# Shaping a minibinder against a Catenovulum nucleotidyltransferase domain

Target sequence: MTQQTIQKIIQLASNNQEIEIVWLYGSRARNTARQHSDYDIAIAYKTFYSEKIKSTERIQEQQLNWQDELGYDIKLSLIDINQVPIYLAFSVIAEGKVIHSANEYRLIKEEQRIMNQYEFANKSAG

Starting binder sequence: NDDEEELQELQEEYEDLQLLYEQILQQYYFYEYEYEYLKENGQDDTPEGYIVYKLYKFNQKRAKRAYKRLKQLAKQIKKIKKKLKKKKQKHQ

A model of the two together, with the target as the first chain:
């Protein structure tokens, strides 16, 4: 069931050209999930919106559409990796799993940006 | 024409990724050095040691991924250059 749900999520992501990278994070990425644990999913979109409300509406609409496709017995939690606190974004890239990548170059750049922001926030000897 | 445009795009990605790879290597080497220092001073079995070890291994993985992509790009660029050379020979 978990693997079937993840494959469906990958399929949904692959059918949307605006989705560049999808991570699975949280308990299912750590292999500590139970049957009814959330599917914690992070997305990097191709298009950047300067208006925060447009970005928020996009991920909320994605959440509703994917929830409908997956069924309501699946607990789905979607985030936009560019709209969450840096420590959450860092935990996604460092502890999560990339389950879909349409652009490996974007993945490498996204990880570098988050890594740099984490170091700045963490006051690493810089 | 399509092949020439593809070549330019791949070359731009390759050049940009080379610079990004150097940044990733610097982070990898930095955390590797920090971890070795903590280990030599008996401090690897601490909260700081654990965090630095995870950063070291994470950036090692990032470096491997970036290097793999660079190798892939180099092969793709070589293939397109060979294809374009054959096309020019046919039209001469």
């Amino acid at each position: 069931m978990t693997q079937q749900t993840i494959q469906k999520i990958i399929q949904l992501a692959s059918n949307n050209q605006e989705i560049e990278i999808v991570w699975l994070y949280g308990s299912r990425a750590r292999n500590t999930a139970r049957q009814h644990s959330d599917y914690d999913i992070a997305i990097a979109y191709k298009t950047f919106y300067s208006e925060k409300i447009k970005s928020t509406e996009r991920i909320q609409e994605q959440q509703l559409n994917w929830q409908d496709e997956l069924g309501y017995d699946i607990k789905l939690s979607l985030i936009d990796i560019n709209q969450v606190p840096i420590y959450l974004a860092f935990s996604v890239i460092a502890e999560g799993k990339v389950i879909h990548s349409a652009n490996e170059y974007r993945l490498i750049k996204e990880e570098q940006r988050i890594m740099n922001q984490y170091e700045f926030a963490n006051k690493s000897a810089g | 024409n399509d092949d020439e445009e593809e070549l330019q795009e791949l070359q731009e990605e390759y050049e940009d990724l080379q610079l990004l790879y150097e940044q990733i290597l610097q982070q990898y080497y930095f955390y590797e050095y920090e971890y070795e220092y903590l280990k030599e001073n008996g401090q690897d079995d601490t909260p700081e040691g654990y965090i630095v070890y995870k950063l070291y291994k994470f950036n090692q993985k990032r470096a491997k991924r970036a290097y793999k992509r660079l190798k892939q790009l180099a092969k793709q660029i070589k293939k397109i250059k060979k294809k374009l050379k054959k096309k020019k020979q046919k039209h001469q």

The target is a polymerase beta nucleotidyltransferase domain-containing protein from Catenovulum. Its largely helical site combines a nonpolar patch (Phe90, Ile93, Ala94, Met115) with a mixed stretch that includes Tyr105, Ile108, Glu111 and Gln112. The 92-residue binder meets it with two helices. All structures here are modeled, and every verdict on binding is a prediction drawn from those models, not a measurement.

Each design is compared with its parent, the best design so far. Mutations are always in the binder, and every residue cited with a number of 90 or above belongs to the target.

## The surface around Gln112 and Met115

What do Q27R in helix 1 and R62E in helix 2 do to the starting binder?

Prediction: The design ranks far worse, and no reliable pose emerges. In the parent, Gln27 hydrogen-bonds to target Gln112, Asn116 and Glu119, while Arg62 forms a salt bridge with Glu111. Glu62 would probably repel that acid.

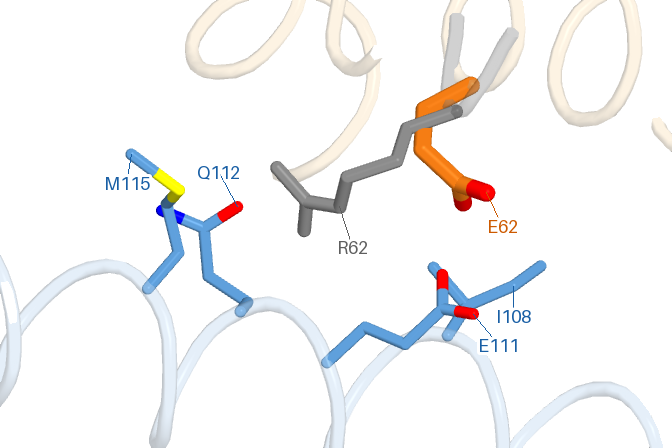
R62E laid onto the parent's pose, with the old side chain gray, the new one orange, and target Ile108, Glu111, Gln112 and Met115 blue. Here and below, any dashes link polar atoms that lie close in one sampled model; the description keeps to bonds found in a majority of the models.

How does I24S in helix 1 fare with F58Y in helix 2?

Prediction: It ranks much lower and cannot be placed with confidence. The parent's Ile24 grazes target Ile108 and Gln112, and Phe58 rests on Ile93, Ala94 and Met115. Both mutations introduce hydroxyls, which may be costly to bury.

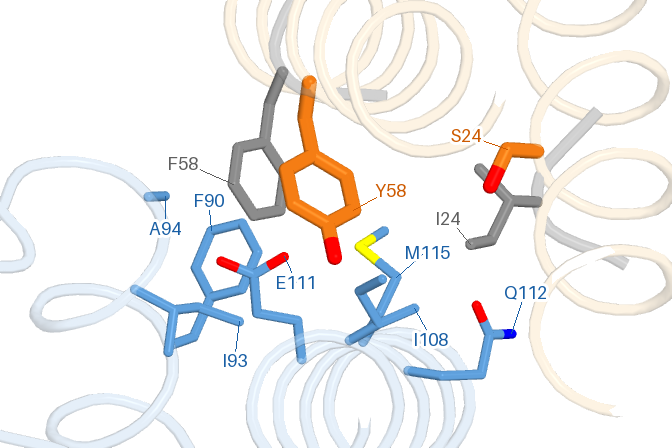
F58Y and I24S on the parent's pose, near target Ile93, Ala94, Ile108 and Met115.

What if helix 2 takes L55G and A66L?

Prediction: The pair is predicted to destabilize the complex greatly. Leu55 packs against target Phe90, Met115 and Tyr118, whereas glycine only brushes Met115 and may loosen the helix. Leu66 meets Ile108 more fully than alanine does, but binder Leu17 loses that residue.

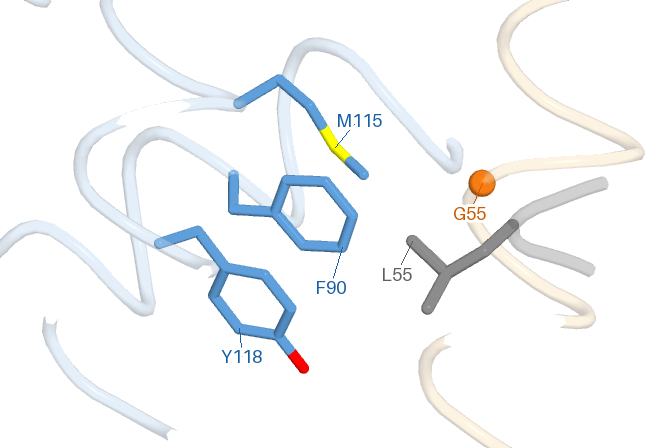
L55G beside target Phe90, Met115 and Tyr118.

And with aromatic rings at those positions, L55Y and A66F?

Prediction: This design ranks far worse, with no dependable pose. The rings may be too bulky where Leu55 meets the nonpolar patch and Ala66 skims target Ile108.

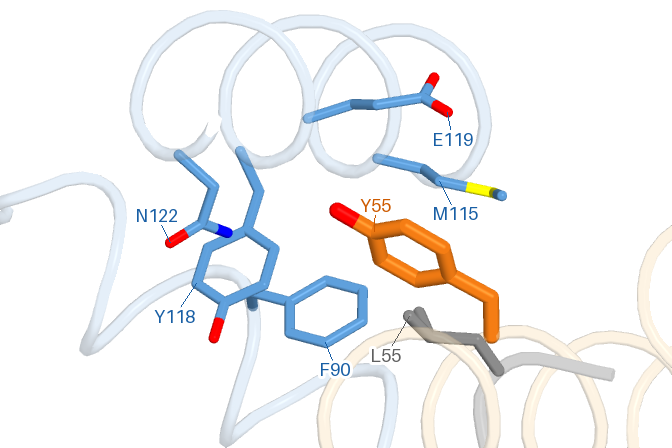
L55Y among target Phe90, Met115, Tyr118 and Glu119.

What follows from L20D in helix 1 together with R62W?

Prediction: The design ranks far lower, and its placement is uncertain. Aspartate shortens and charges a side chain that packs against target Lys109 and Gln112, while tryptophan cannot reproduce Arg62's salt bridge to Glu111. Either could be responsible.

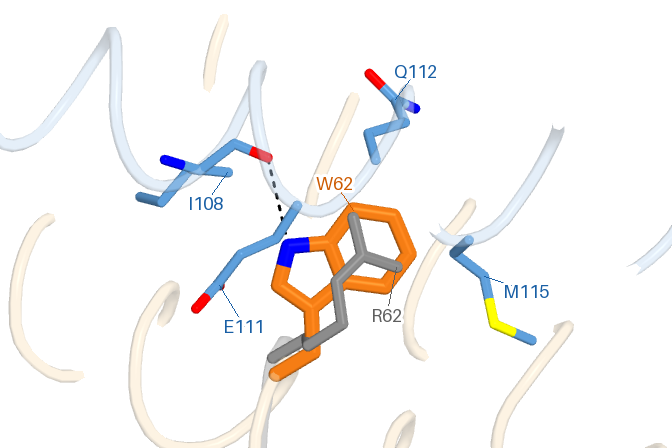
R62W near target Ile108, Glu111, Gln112 and Met115.

## The flank around Tyr105

How do E13L in helix 1 and N59Y in helix 2 compare with the parent?

Prediction: They rank much worse, leaving no trustworthy pose. Glu13 lies against target Tyr105, and Asn59 just reaches Met115. Larger nonpolar surfaces might seem to suit both neighbors, so these contacts do not explain the result.

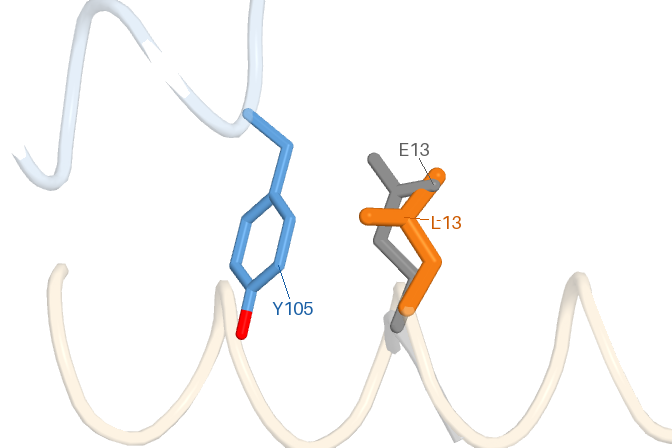
E13L on the parent's pose, beside target Tyr105.

What comes of placing glutamate in each helix, with D16E and R65E?

Prediction: The design ranks about the same, and the parent stays. Asp16 hydrogen-bonds to target Tyr105, while Arg65 touches Leu107 and pairs with Glu111. Neither glutamate keeps a steady contact, but the binder adopts a different pose, so this says little about tolerance in the original one.

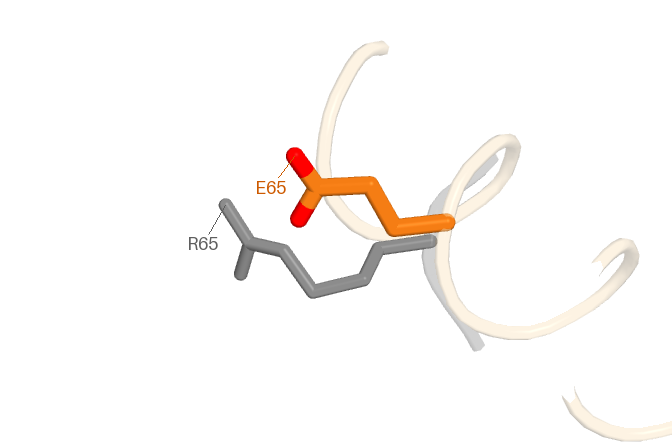
R65E with the parent laid onto the new pose, and no target residue close enough to draw.

What about shortening helix 1 side chains with E13D and Q27A?

Prediction: These mutations are predicted to destabilize the complex substantially. Asp13 loses the packing against target Tyr105, and Ala27 cannot make glutamine's hydrogen bonds to Gln112, Asn116 and Glu119. New contacts elsewhere, including binder Phe58 against Phe90, apparently do not compensate.

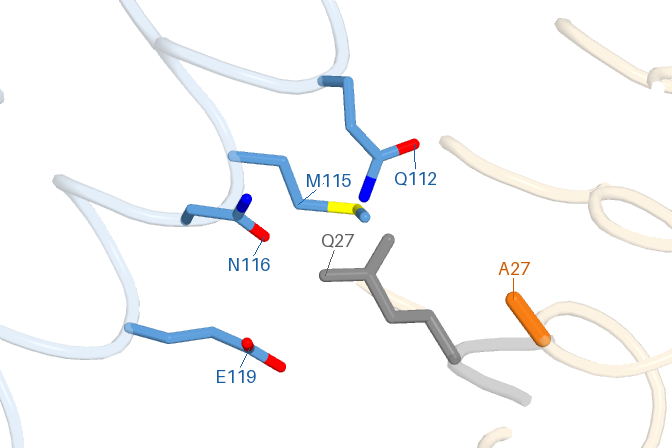
Q27A facing target Gln112, Met115, Asn116 and Glu119.

## Helix 2 along Ile108 and Glu111

Where do F58L and R62H leave the design?

Prediction: It ranks better and becomes the parent. Leu58 keeps phenylalanine's contacts with target Ile93, Ala94 and Met115 and adds Phe90. His62 trades the Glu111 salt bridge for a hydrogen bond, still bonds to Gln112, and packs against Ile108. A compact polar ring may suit this mixed surface, though the two mutations' effects are not separated here.

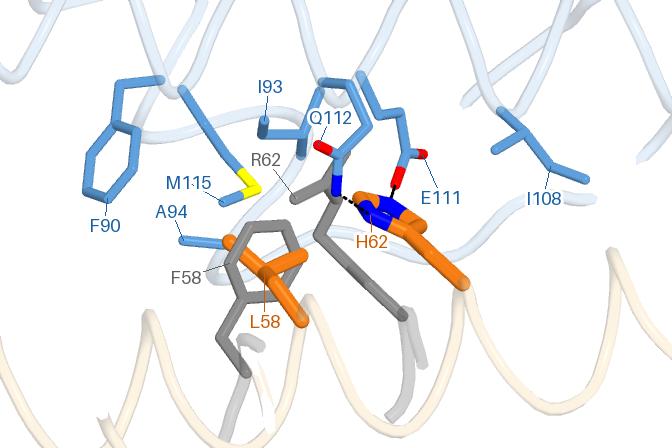
F58L and R62H against target Phe90, Ile93, Ile108, Glu111 and Gln112.

How does this parent respond to H62R with R69W?

Prediction: The design ranks far lower. Arg62 regains the Glu111 salt bridge and bonds to the backbone of Ile108, while Trp69 rests on Glu104 as Arg69 does. However, binder Ile24, Leu55 and Leu58 lose packing against Gln112, Met115 and Phe90 respectively, which may outweigh the polar gains.

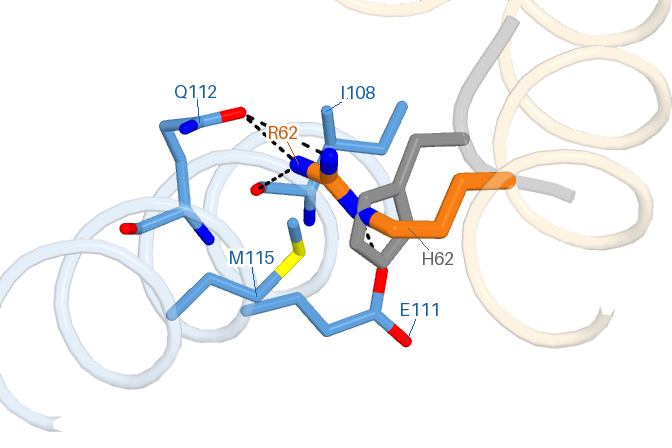
H62R beside target Ile108, Glu111, Gln112 and Met115.

What if R69W comes with K86S instead?

Prediction: The ranking is essentially unchanged, and neither mutation is kept. Position 69 still touches target Glu104, and position 86, late in helix 2, has no steady contact either way. This points toward H62R as the previous design's main liability.

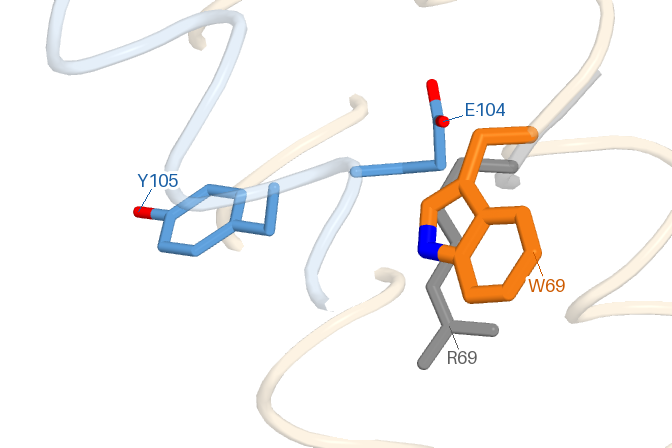
R69W near target Glu104 and Tyr105.

And if H62R comes with I51L?

Prediction: It ranks worse. Ile51 only grazes target Tyr118, whereas Leu51 packs against Phe90, and Arg62 again pairs with Glu111. The same packing losses recur at binder positions 24, 55 and 58, suggesting that histidine lets the surrounding interface sit better.

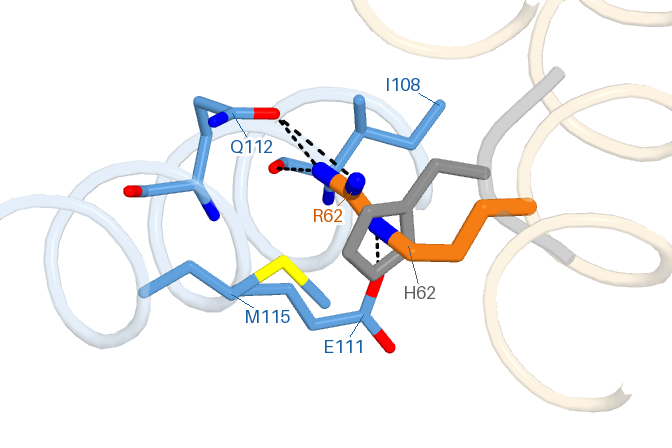
H62R with target Ile108, Glu111, Gln112 and Met115 around it.

What is the effect of A66Y alongside R69W?

Prediction: A large destabilization is predicted, with no reliable pose. Since Trp69 can be tolerated beside target Glu104, suspicion falls on Tyr66, which may crowd Ile108 where alanine makes only light contact.

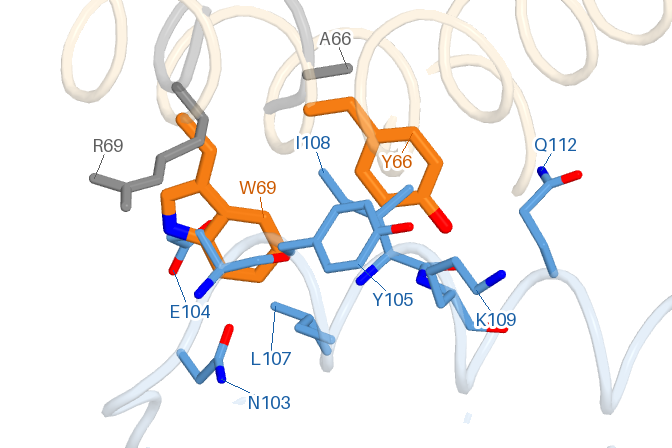
R69W and A66Y on the parent's pose, near target Glu104, Tyr105 and Ile108.

## Both helices across the site

How do I24Y in helix 1 and K61L in helix 2 fare?

Prediction: They rank far worse, and the pose is unresolved. Tyrosine may not fit where Ile24 meets target Gln112, and leucine cannot maintain Lys61's salt bridge with Glu111.

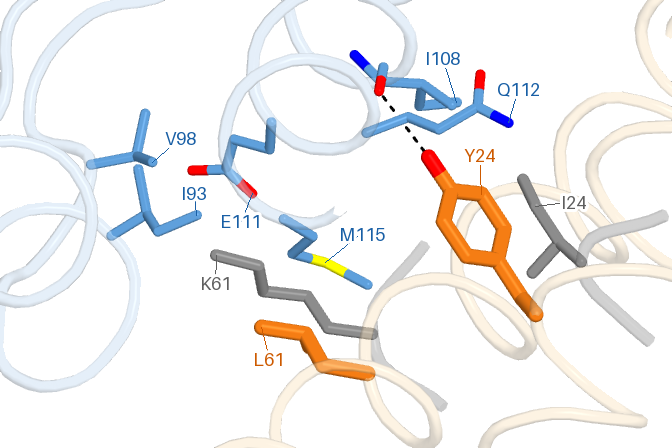
I24Y and K61L near target Ile93, Ile108, Glu111 and Gln112.

What happens with the charge reversal E13K plus L55I?

Prediction: The design ranks lower. Lys13 gives up Glu13's contact with target Tyr105. Ile55 retains Met115 but exchanges Phe90 for Glu119, plausibly a poorer partner for a hydrocarbon side chain.

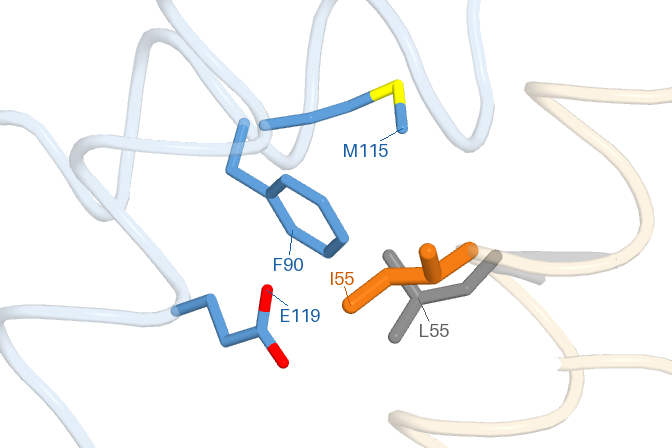
L55I beside target Phe90, Met115 and Glu119.

Does combining Q27R with R65K change the ranking?

Prediction: The combination ranks worse. Arg27 keeps the hydrogen bond to target Gln112, bonds to Asn116 and pairs with Glu119. Lys65 preserves arginine's Glu104 salt bridge and Ile108 contact but loses Leu107. Binder Leu58 also leaves Phe90 and Lys61 leaves Glu111, losses that may outweigh the new bonds.

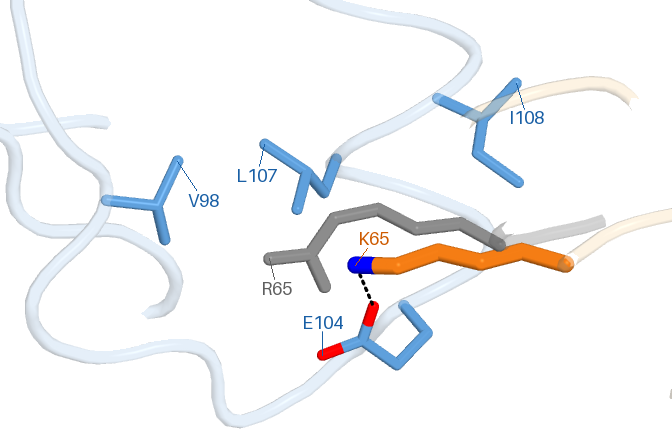
R65K among target Val98, Glu104, Leu107 and Ile108.

What does helix 1 make of E13L and Q27Y?

Prediction: The design ranks much lower and has no convincing pose. Leucine replaces the acid beside target Tyr105, and a bulky ring replaces the amide bonded to Gln112. Replacements at either position consistently accompany lower rankings, but none is tested alone.

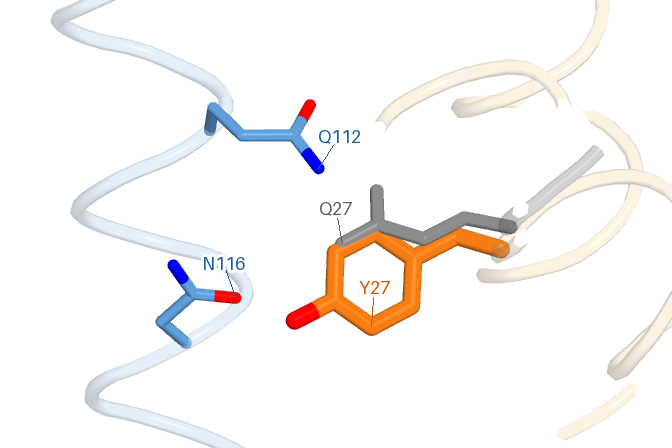
Q27Y facing target Gln112 and Asn116.

How does I24L in helix 1 fare with K54F in helix 2?

Prediction: The pair is predicted to stabilize the complex and is carried forward. Lys54 touches only target Ala94, whereas Phe54 spreads over Phe90, Ile93, Ala94 and Met115. Position 24 shifts from Gln112 to Ile108. Binder Gln27, Tyr31 and Tyr50 lose hydrogen bonds, so better nonpolar burial is the likely explanation.

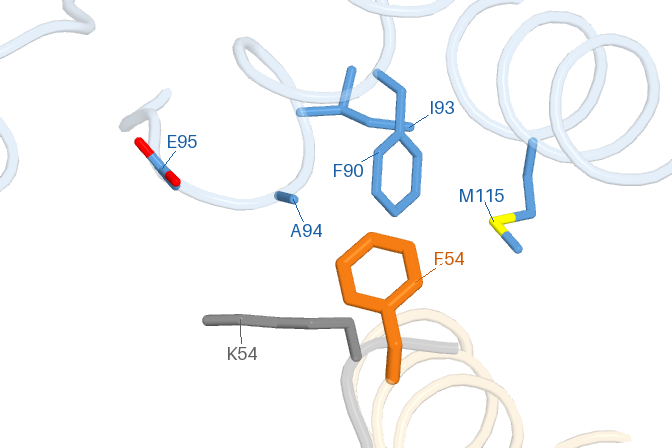
K54F against target Phe90, Ile93, Ala94, Glu95 and Met115.

What do L20E and R69A do to this parent?

Prediction: The design ranks far worse. Glu20 keeps leucine's contacts with target Tyr105 and Ile108, adding a salt bridge to Lys109 and a hydrogen bond to Gln112. Ala69 still touches Glu104, though without arginine's complementary charge. Binder Asp16 and Leu17 both lose their packing against Tyr105, which may contribute, as may partly burying an acid.

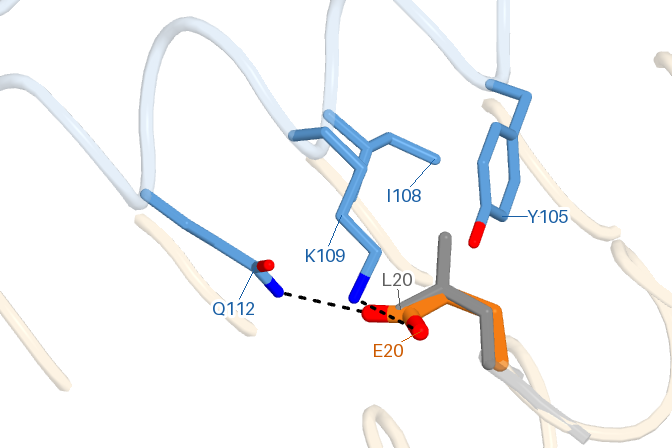
L20E near target Tyr105, Ile108, Lys109 and Gln112.

## The whole interface

The best design carries I24L, K54F, F58L and R62H. It ranks far better than the starting binder, and its interface is predicted with confidence.

Final binder sequence: NDDEEELQELQEEYEDLQLLYEQLLQQYYFYEYEYEYLKENGQDDTPEGYIVYFLYKLNQKHAKRAYKRLKQLAKQIKKIKKKLKKKKQKHQ

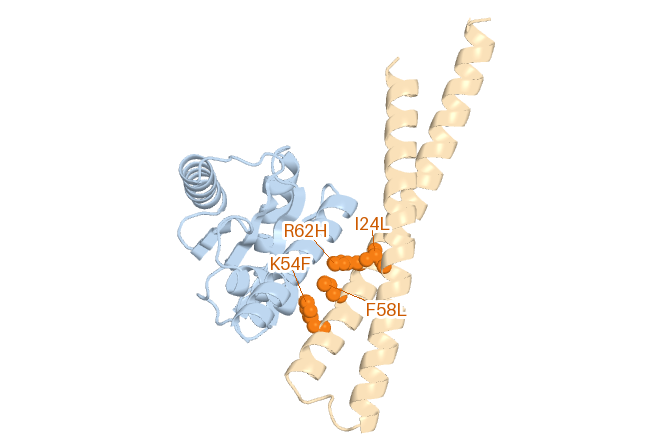
The final complex, with the target pale blue, the binder pale orange, and side chains that differ from the start as orange spheres.

What does this target want from a binder?

The predictions favor nonpolar side chains over two areas. On helix 2, Phe54 covers target Phe90, Ile93, Ala94 and Met115, with Ile51, Leu55 and Leu58 also gathered around Met115. On helix 1, Leu17, Leu20 and Leu24 cover Tyr105 and Ile108, with Asp16 alongside Tyr105.

Between these areas, the models prefer histidine to arginine at position 62, where it packs against Ile108 and hydrogen-bonds to Glu111. Positive side chains meet the target's acids, Lys61 pairing with Glu111 and Arg65 with Glu104.

Because the mutations come in pairs, the cautions are tentative. The predictions disfavor acids at binder positions 20 and 62, bulky residues at 66, serine or tyrosine at 24, and replacement of Glu13, Gln27 or Leu55. They also argue against gaining a salt bridge at the expense of existing packing.